The target is a bacterial PemK-like protein.

Target sequence: MSAHEQAPPPKVAPRLVGAPKIRQLLWCDFPQDAQLPEFWKRRPVIILSYRNTLHGAVTAVPCSTQAQPGNNWAFPLQTTIDGRAAWAICDKITSVAVSRLLPDKGGIVRMPQVEFDDMMRLVLAWLPVPAAPPAP

Starting binder: SEIERLAEEVARELLDNNDNVRRLYEYPGLSAVQEEGLRVYENALIRNRLRQHGVEPTPEIVEAVKRAIRRLARQ

Folding the sequences together gives this model.
Amino acid sequence: MSAHEQAPPPKVAPRLVGAPKIRQLLWCDFPQDAQLPEFWKRRPVIILSYRNTLHGAVTAVPCSTQAQPGNNWAFPLQTTIDGRAAWAICDKITSVAVSRLLPDKGGIVRMPQVEFDDMMRLVLAWLPVPAAPPAP
Amino acid sequence: SEIERLAEEVARELLDNNDNVRRLYEYPGLSAVQEEGLRVYENALIRNRLRQHGVEPTPEIVEAVKRAIRRLARQ
Repeated sequence: MSAHEQAPPPKVAPRLVGAPKIRQLLWCDFPQDAQLPEFWKRRPVIILSYRNTLHGAVTAVPCSTQAQPGNNWAFPLQTTIDGRAAWAICDKITSVAVSRLLPDKGGIVRMPQVEFDDMMRLVLAWLPVPAAPPAP
Repeated sequence: SEIERLAEEVARELLDNNDNVRRLYEYPGLSAVQEEGLRVYENALIRNRLRQHGVEPTPEIVEAVKRAIRRLARQ
């Protein structure tokens, strides 16, 4: 490889046995070369995308069990993580390779639909919503 | 009453610590999507804070907190 060409990063095999599902709660290994305020630890995420594939990427919301004082976008979860209160950080939605996700030791944990819908309403309030098309 | 005193305490805590609660009452330019999302968020925050005070959130006390938020946000 010539000195002036940048090598692509490696492809990493998934640790999951099947594609992640929407509303699933999974641990995620964020990149070690992250720059603050990007996420950079192993943290839980909630899968937002559907029709996911095992060798692809997903859209996810990271979670924290740390107190979130002054964080206007931290949605309080009714679902606990390791028996602790948790927050979904709704303004930090991100795309991650499925290979960054860890399998759940105790089986698949999915956020209940009603709680997921409420959290998603806050995610959507973070994003600009296009104007409705004019009526015909 | 004790319900009204608690409701005012929770309302002050939320307004002091969360600009999105304040935006519901002060920001006239919210879209329908933003308003819905922030109202759902307000409800979730109220319920969470009441539980931190050891109180199970009933519709009555949740509504009392919202009334207190509305009053305090106008000051």

Nothing here is measured experimentally; all structures and binding effects are computational predictions.

## Trial 1: Asn18Thr and Ala44Trp

Binder loop residue Asn18 grazes target Asn71 and Asn72, while Ala44, on helix 3, rests against target Phe75 and Pro76. For this variant, predicted affinity declines sharply, and the starting design remains the incumbent. No reliable pose emerges. Tryptophan may overfill a close contact, though neither mutation is isolated.

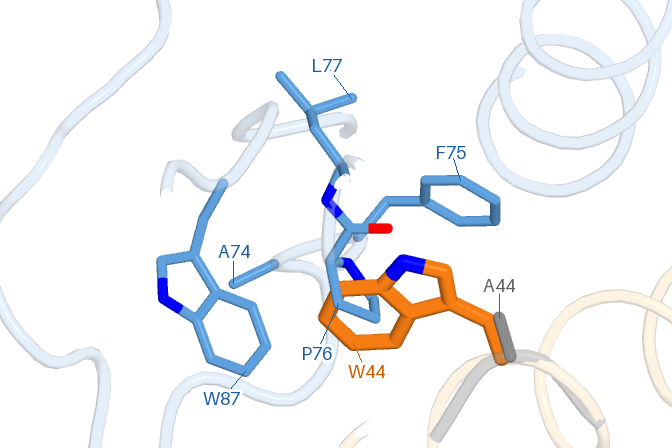
Ala44Trp overlaid on the earlier pose near target Phe75, Pro76 and Trp87, with the old side chain gray, the new orange and target residues blue. Dashes in these pictures mark polar contacts in a single prediction; the discussion ignores those that don't recur across predictions.

## Trial 2: Ala44Val

Only binder Ala44, against target Phe75 and Pro76, changes. Judged against the incumbent, Ala44Val confers greatly diminished predicted binding and is dropped. The binder cannot be placed confidently, suggesting that even a small branched side chain crowds this spot.

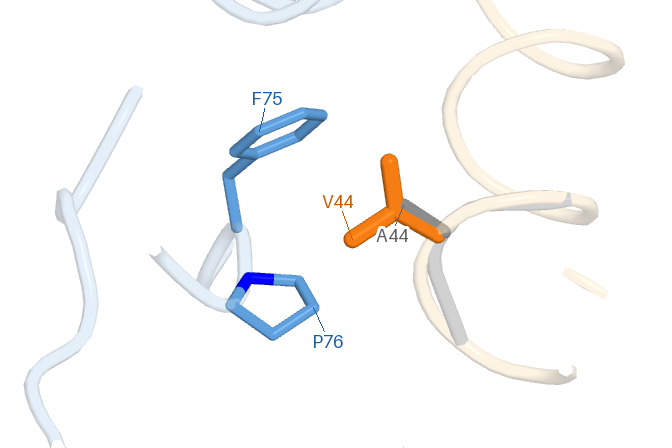
Ala44Val overlaid on the earlier pose beside target Phe75 and Pro76.

## Trial 3: Val40Ala and Asn43Arg

On binder helix 3, Val40 touches target Asp118, and Asn43 has no consistent partner. The mutations stabilize the modelled complex, giving a new incumbent. Ala40 meets target Asp118 and Arg121, and Arg43 forms a salt bridge with Asp118 despite the like charge of Arg121 nearby. Binder Asp19 and Asn20 also gain contacts with target Asn72. Charge pairing, a closer fit or both could be responsible.

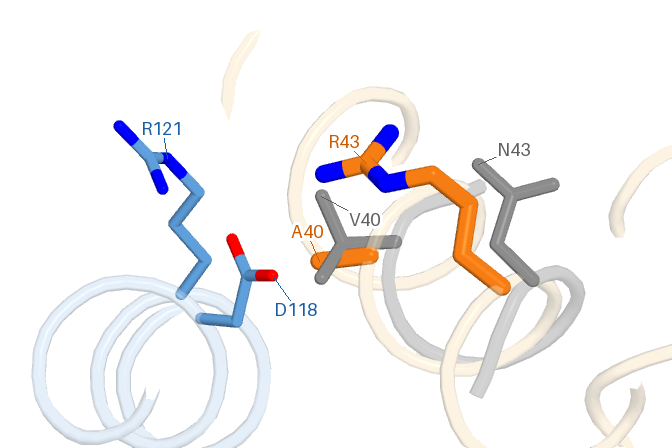
Val40Ala and Asn43Arg with target Asp118 and Arg121.

## Trial 4: Asn20Tyr and Gly37Tyr

Binder Asn20, on helix 2, hydrogen-bonds to the target's Asn72 backbone and lies against Asn72 and Trp73. Gly37, on helix 3, skims target Arg121, Leu122 and Ala125. After these mutations, the binder is expected to lose much affinity, so the incumbent stays. The pose is uncertain; either ring could force the surfaces apart.

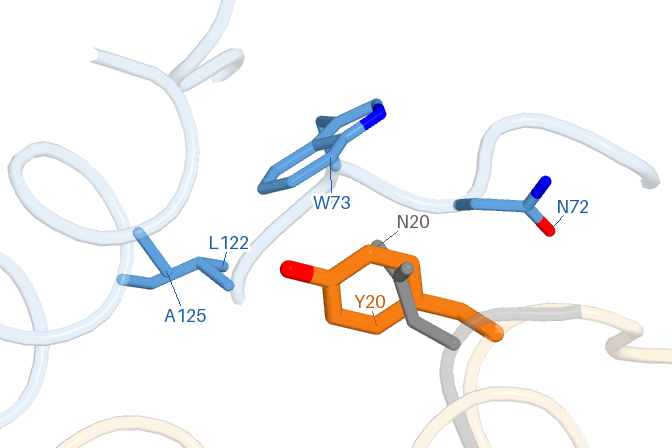
Asn20Tyr overlaid on the earlier pose near target Asn72 and Trp73.

## Trial 5: Glu36Tyr

Glu36, on binder helix 3, lies along target Arg121 in a salt bridge. Predicted affinity is far down, and the mutation is discarded. No dependable complex results, plausibly because neutral tyrosine cannot offset the arginine's charge.

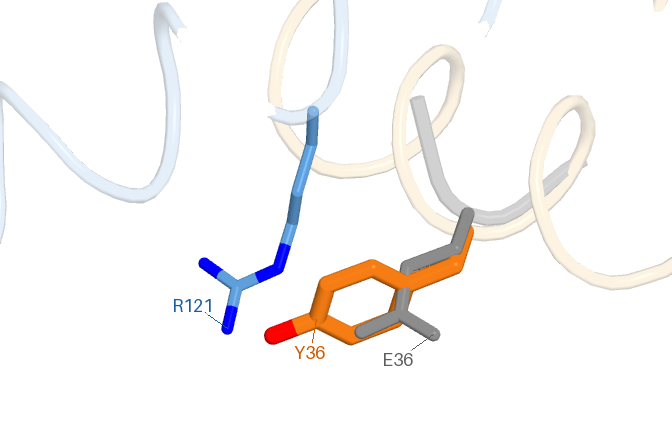
Glu36Tyr overlaid on the earlier pose beside target Arg121.

## Trial 6: Asn48His and Ala64Arg

Asn48, on binder helix 3, touches target Pro76; Ala64, on helix 4, makes no lasting target contact. For this variant, computed affinity improves, and both mutations carry forward. His48 keeps Pro76 and adds target Trp87, while Arg64 stays off the interface. The ring's broader packing is the likelier cause, though it is not tested alone.

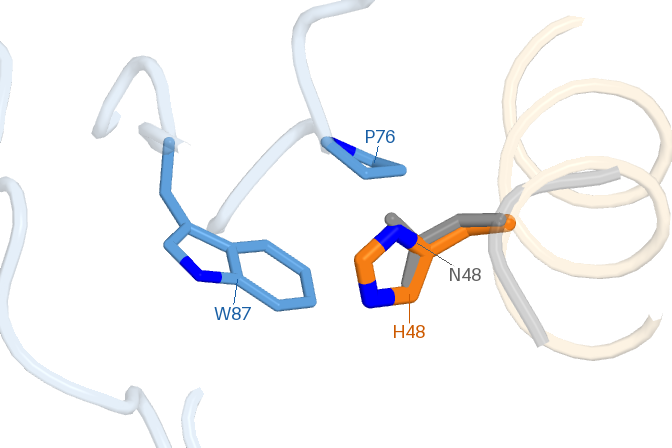
Asn48His with target Pro76 and Trp87.

## Trial 7: Asn20Ile and Ala40Ser

Binder Asn20 engages target Asn72 and Trp73, and Ala40 sits against target Asp118 and Arg121. Compared with the incumbent, the pair confers much weaker predicted binding and is set aside. Its placement is unresolved. Isoleucine lacks asparagine's side-chain hydrogen bond and serine favors helices less than alanine, so either may contribute.

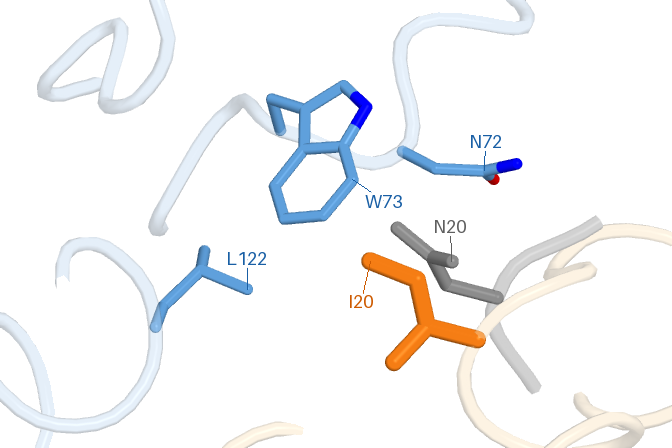
Asn20Ile with target Asn72, Trp73 and Leu122.

## Trial 8: Asn20His and Gly37Ser

Binder Asn20 bonds to the target's Asn72 backbone, while Gly37 lightly meets the target helix bearing Arg121. The mutations strongly destabilize the predicted complex and are not kept. No trustworthy contacts are available. Both replacements are polar, so shape and size may matter more than polarity alone.

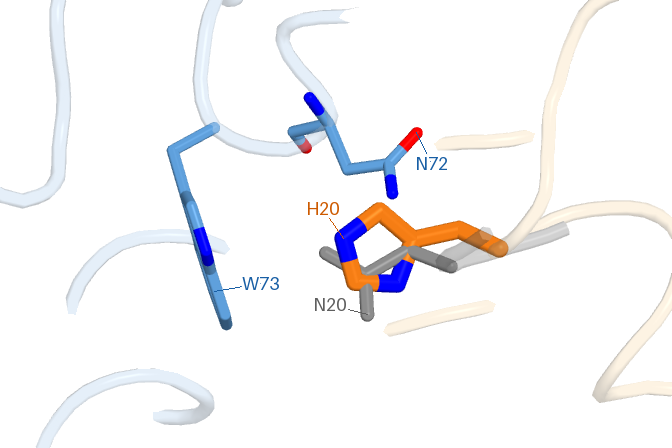
Asn20His with target Asn72 and Trp73.

## Trial 9: Asn20Phe and Gly37Tyr

Aromatic rings replace binder Asn20, beside target Asn72 and Trp73, and Gly37, near target Arg121, Leu122 and Ala125. The binder then shows a large predicted loss in affinity, leaving the incumbent in place. It finds no convincing pose. A lost hydrogen bond, crowding at position 37 or both could explain this.

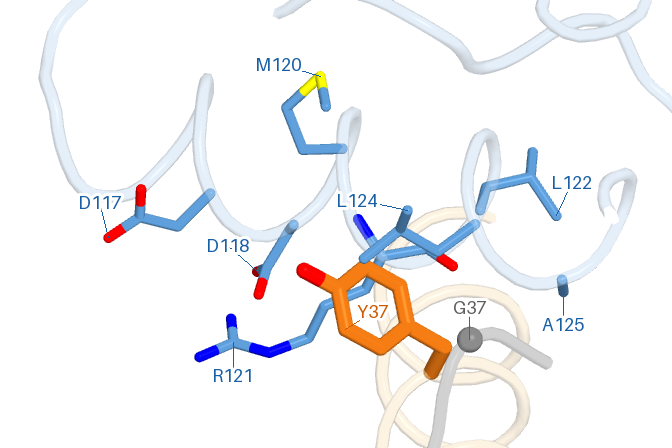
Gly37Tyr overlaid on the earlier pose near target Arg121, Leu122 and Ala125.

## Trial 10: Gly37Arg and Ala44Phe

Binder Gly37 brushes target Arg121, Leu122 and Ala125, and Ala44 contacts target Phe75 and Pro76. Computed affinity is steeply down, and neither mutation is retained. The binding geometry is unclear. Both add bulk where helix 3 probably needs a close approach, and the arginine may also repel target Arg121.

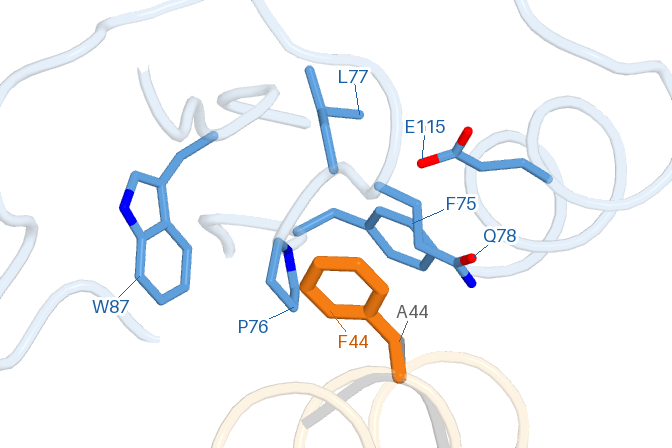
Ala44Phe overlaid on the earlier pose near target Phe75, Pro76 and Trp87.

## Trial 11: Gln34Trp and His48Met

On binder helix 3, Gln34 just reaches target Ala125, while His48 leans on target Pro76 and Trp87. For this variant, predicted affinity declines greatly, and the incumbent stands. Without a reliable pose, tryptophan's bulk and the loss of histidine's flat ring both remain candidate causes.

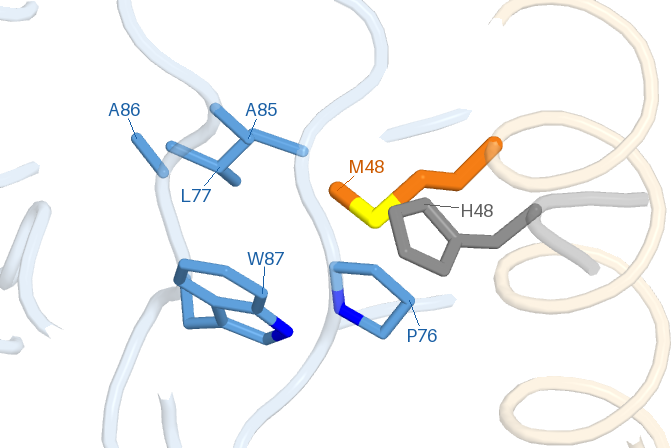
His48Met with target Pro76 and Trp87.

## Trial 12: Asp19Leu

Asp19, on binder helix 2, touches target Asn72 and hydrogen-bonds to it through both backbone and side chain. Judged against the incumbent, Asp19Leu confers about the same predicted binding and is not adopted. Leucine preserves the backbone bond and the packing, suggesting that the side-chain bond is dispensable.

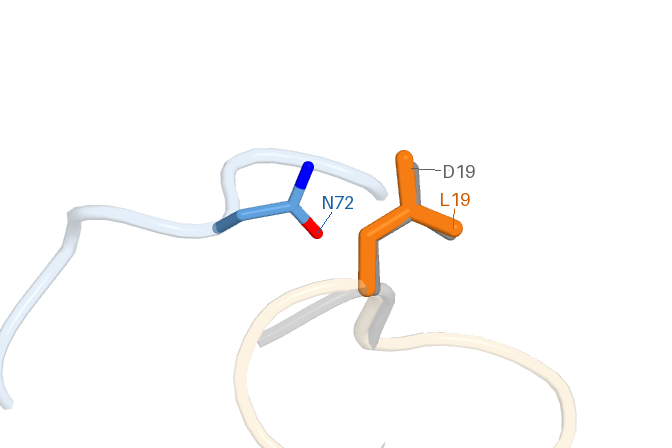
Asp19Leu with target Asn72.

## Trial 13: Asn20Ala and Arg51Asp

Binder Asn20 contacts target Asn72 and Trp73, while Arg51, on helix 3, grazes target Gln78. The pair severely destabilizes the modelled complex and is dropped. No pose is credible. Alanine adds no bulk, so the missing hydrogen bond may matter, although the charge reversal at position 51 could also be responsible.

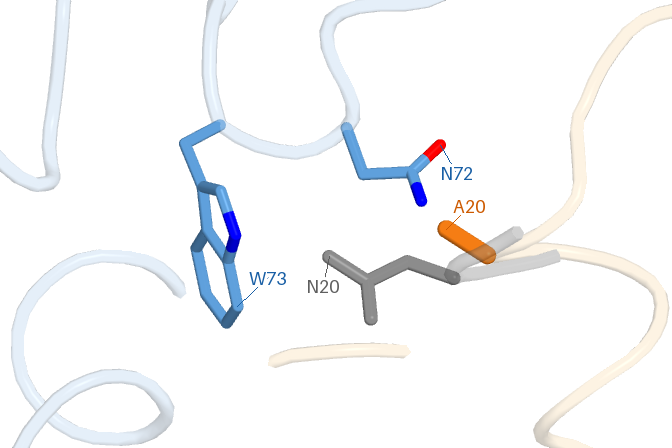
Asn20Ala with target Asn72 and Trp73.

## Trial 14: Gly37Ala and Tyr41Val

Binder Gly37 skims target Arg121, Leu122 and Ala125. Tyr41, a helical turn away, hydrogen-bonds to the target backbone at Asn71, Asn72 and Ala74 and nestles among Asn72, Ala74, Phe75, Pro76 and Leu122. After these mutations, a large loss in affinity is expected, so the incumbent remains. The variant's placement is doubtful. Valine cannot supply those bonds, and even a methyl group may crowd position 37.

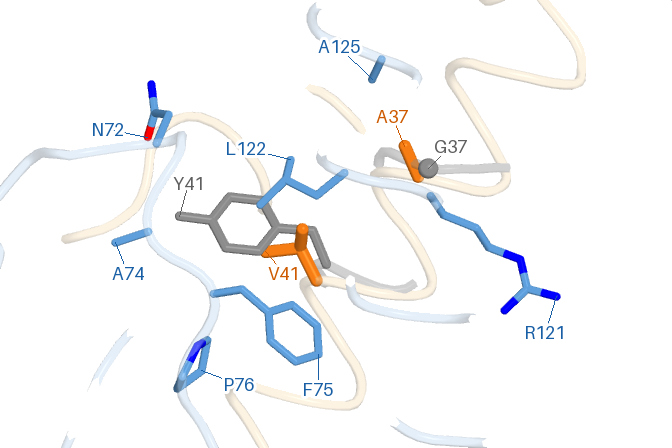
Tyr41Val and Gly37Ala with target Asn72, Ala74, Leu122 and Ala125.

## Trial 15: Gln34Asn

Binder Gln34, in marginal contact with target Ala125, is shortened by one methylene. Predicted affinity is far down, and the mutation is rejected. Asn34 still grazes Ala125, but binder Asp19 loses its side-chain bond and packing with target Asn72, and Tyr41 its bond to target Ala74. Local contacts do not explain this; asparagine's weaker helix preference might shift the binder.

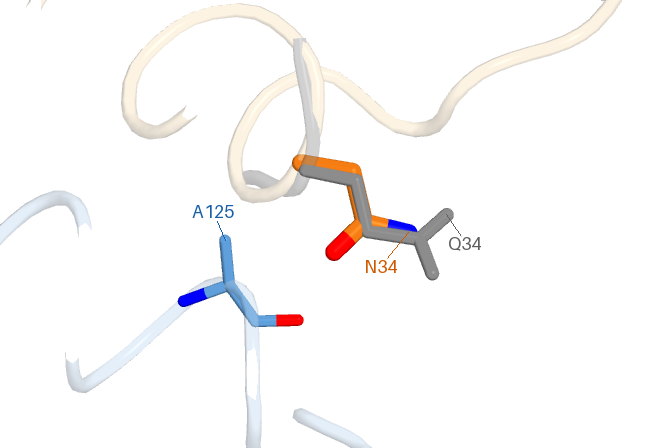
Gln34Asn with target Ala125.

## Trial 16: Asn18Phe and Asp19Pro

Binder Asn18 brushes target Asn71 and Asn72, and Asp19 touches and hydrogen-bonds to Asn72. For this variant, computed affinity holds roughly steady, and the incumbent stays. Phe18 grazes Asn72, and Pro19 rests against it without hydrogen bonds. Binder Asn20 gains a backbone bond to Asn72, while Tyr41 loses its contacts with target Ala74 and Phe75. Gains and losses may offset each other.

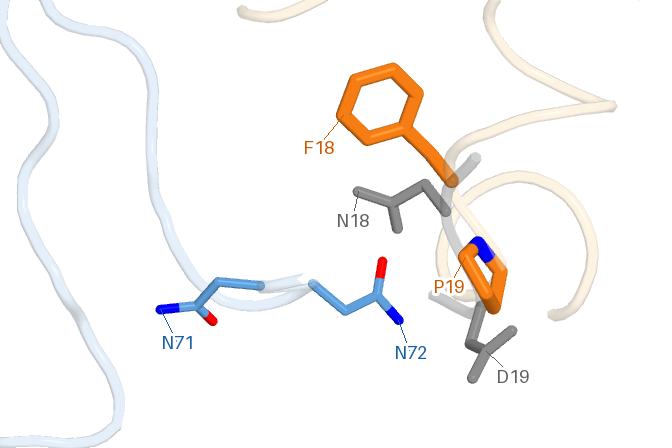
Asp19Pro and Asn18Phe with target Asn71 and Asn72.

## Trial 17: Glu36Arg and Arg51Tyr

Binder Glu36 forms a salt bridge with target Arg121, and Arg51 lightly meets target Gln78. Relative to the incumbent, the pair confers far poorer predicted binding and is discarded. No clear pose emerges. Repulsion from Arg121 would fit the Glu36Tyr result, though position 51 may contribute.

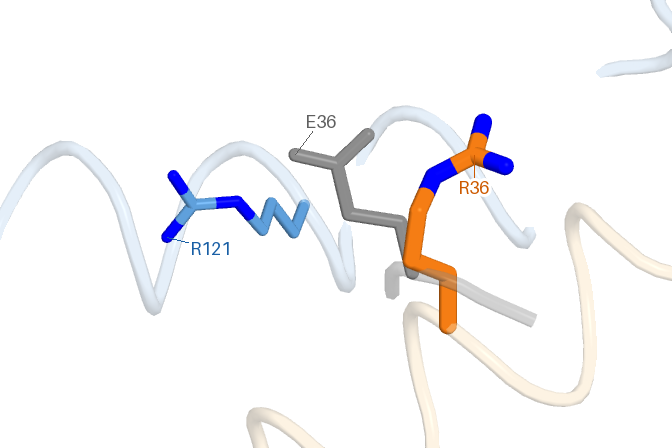
Glu36Arg with target Arg121.

## Trial 18: Tyr41Gln

Binder Tyr41 bonds to the target backbone at Asn71, Asn72 and Ala74, and also contacts Phe75, Pro76 and Leu122. The mutation stabilizes the predicted complex and is kept. Gln41 retains the bonds to Asn72 and Ala74 but packs only against Leu122. Binder Asn18 now rests against target Asn72 and Leu45 against target Trp87, while Asn20 gives up its Asn72 packing. Together with the valine variant, this suggests that reaching the target backbone matters more than having a ring.

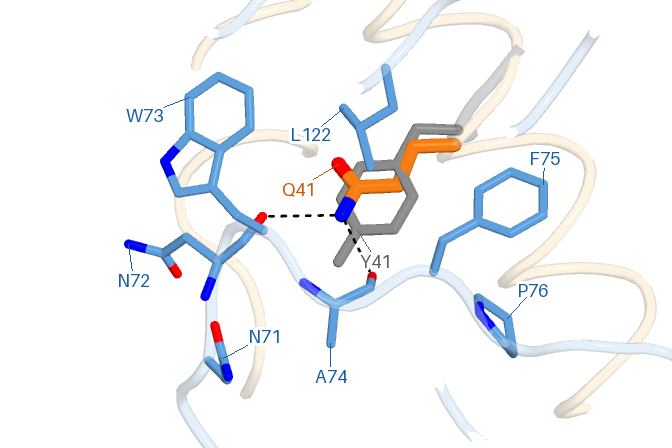
Tyr41Gln with target Asn72, Ala74 and Leu122.

## The final design and what the target favors

The best design carries Val40Ala, Tyr41Gln, Asn43Arg, Asn48His and Ala64Arg. It has a confidently modelled interface and is predicted to bind far better than the start.

Final binder: SEIERLAEEVARELLDNNDNVRRLYEYPGLSAVQEEGLRAQERALIRHRLRQHGVEPTPEIVERVKRAIRRLARQ

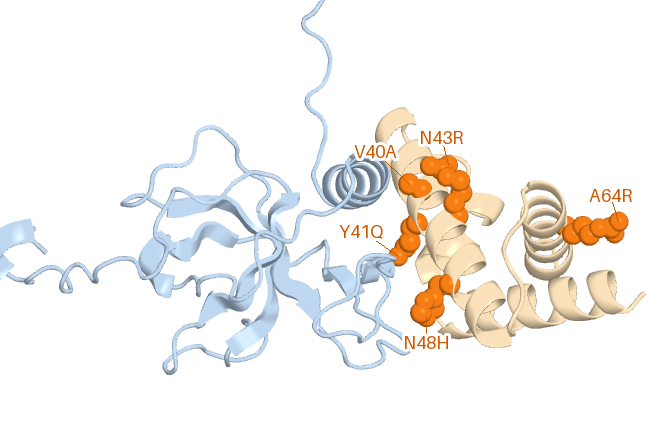
The final complex, with the target pale blue, the binder pale orange and side chains that differ from the start as orange spheres.

The predictions favor hydrogen bonds to the target backbone around Asn72 and Ala74, supplied by the amides of binder Asn20 and Gln41 and supported by residues 17 to 19. Positions 18 and 19 tolerate some change. Every variant replacing Asn20 fares badly, though each carries a second mutation.

Along binder helix 3, they favor small residues at 37, 40 and 44, with Leu45 and His48 covering target Pro76 and Trp87, and hydrophobic Val33 against target Leu124 and Val129. Binder Arg43 complements target Asp118. Gln34 and Glu36 are worth keeping, although neither is among the final interface's main contacts.

They disfavor enlarging binder Ala44, shortening Gln34 and removing the acid at 36. On the weaker evidence of paired mutations, they also disfavor adding a side chain at 37 or placing a short nonpolar one at 41.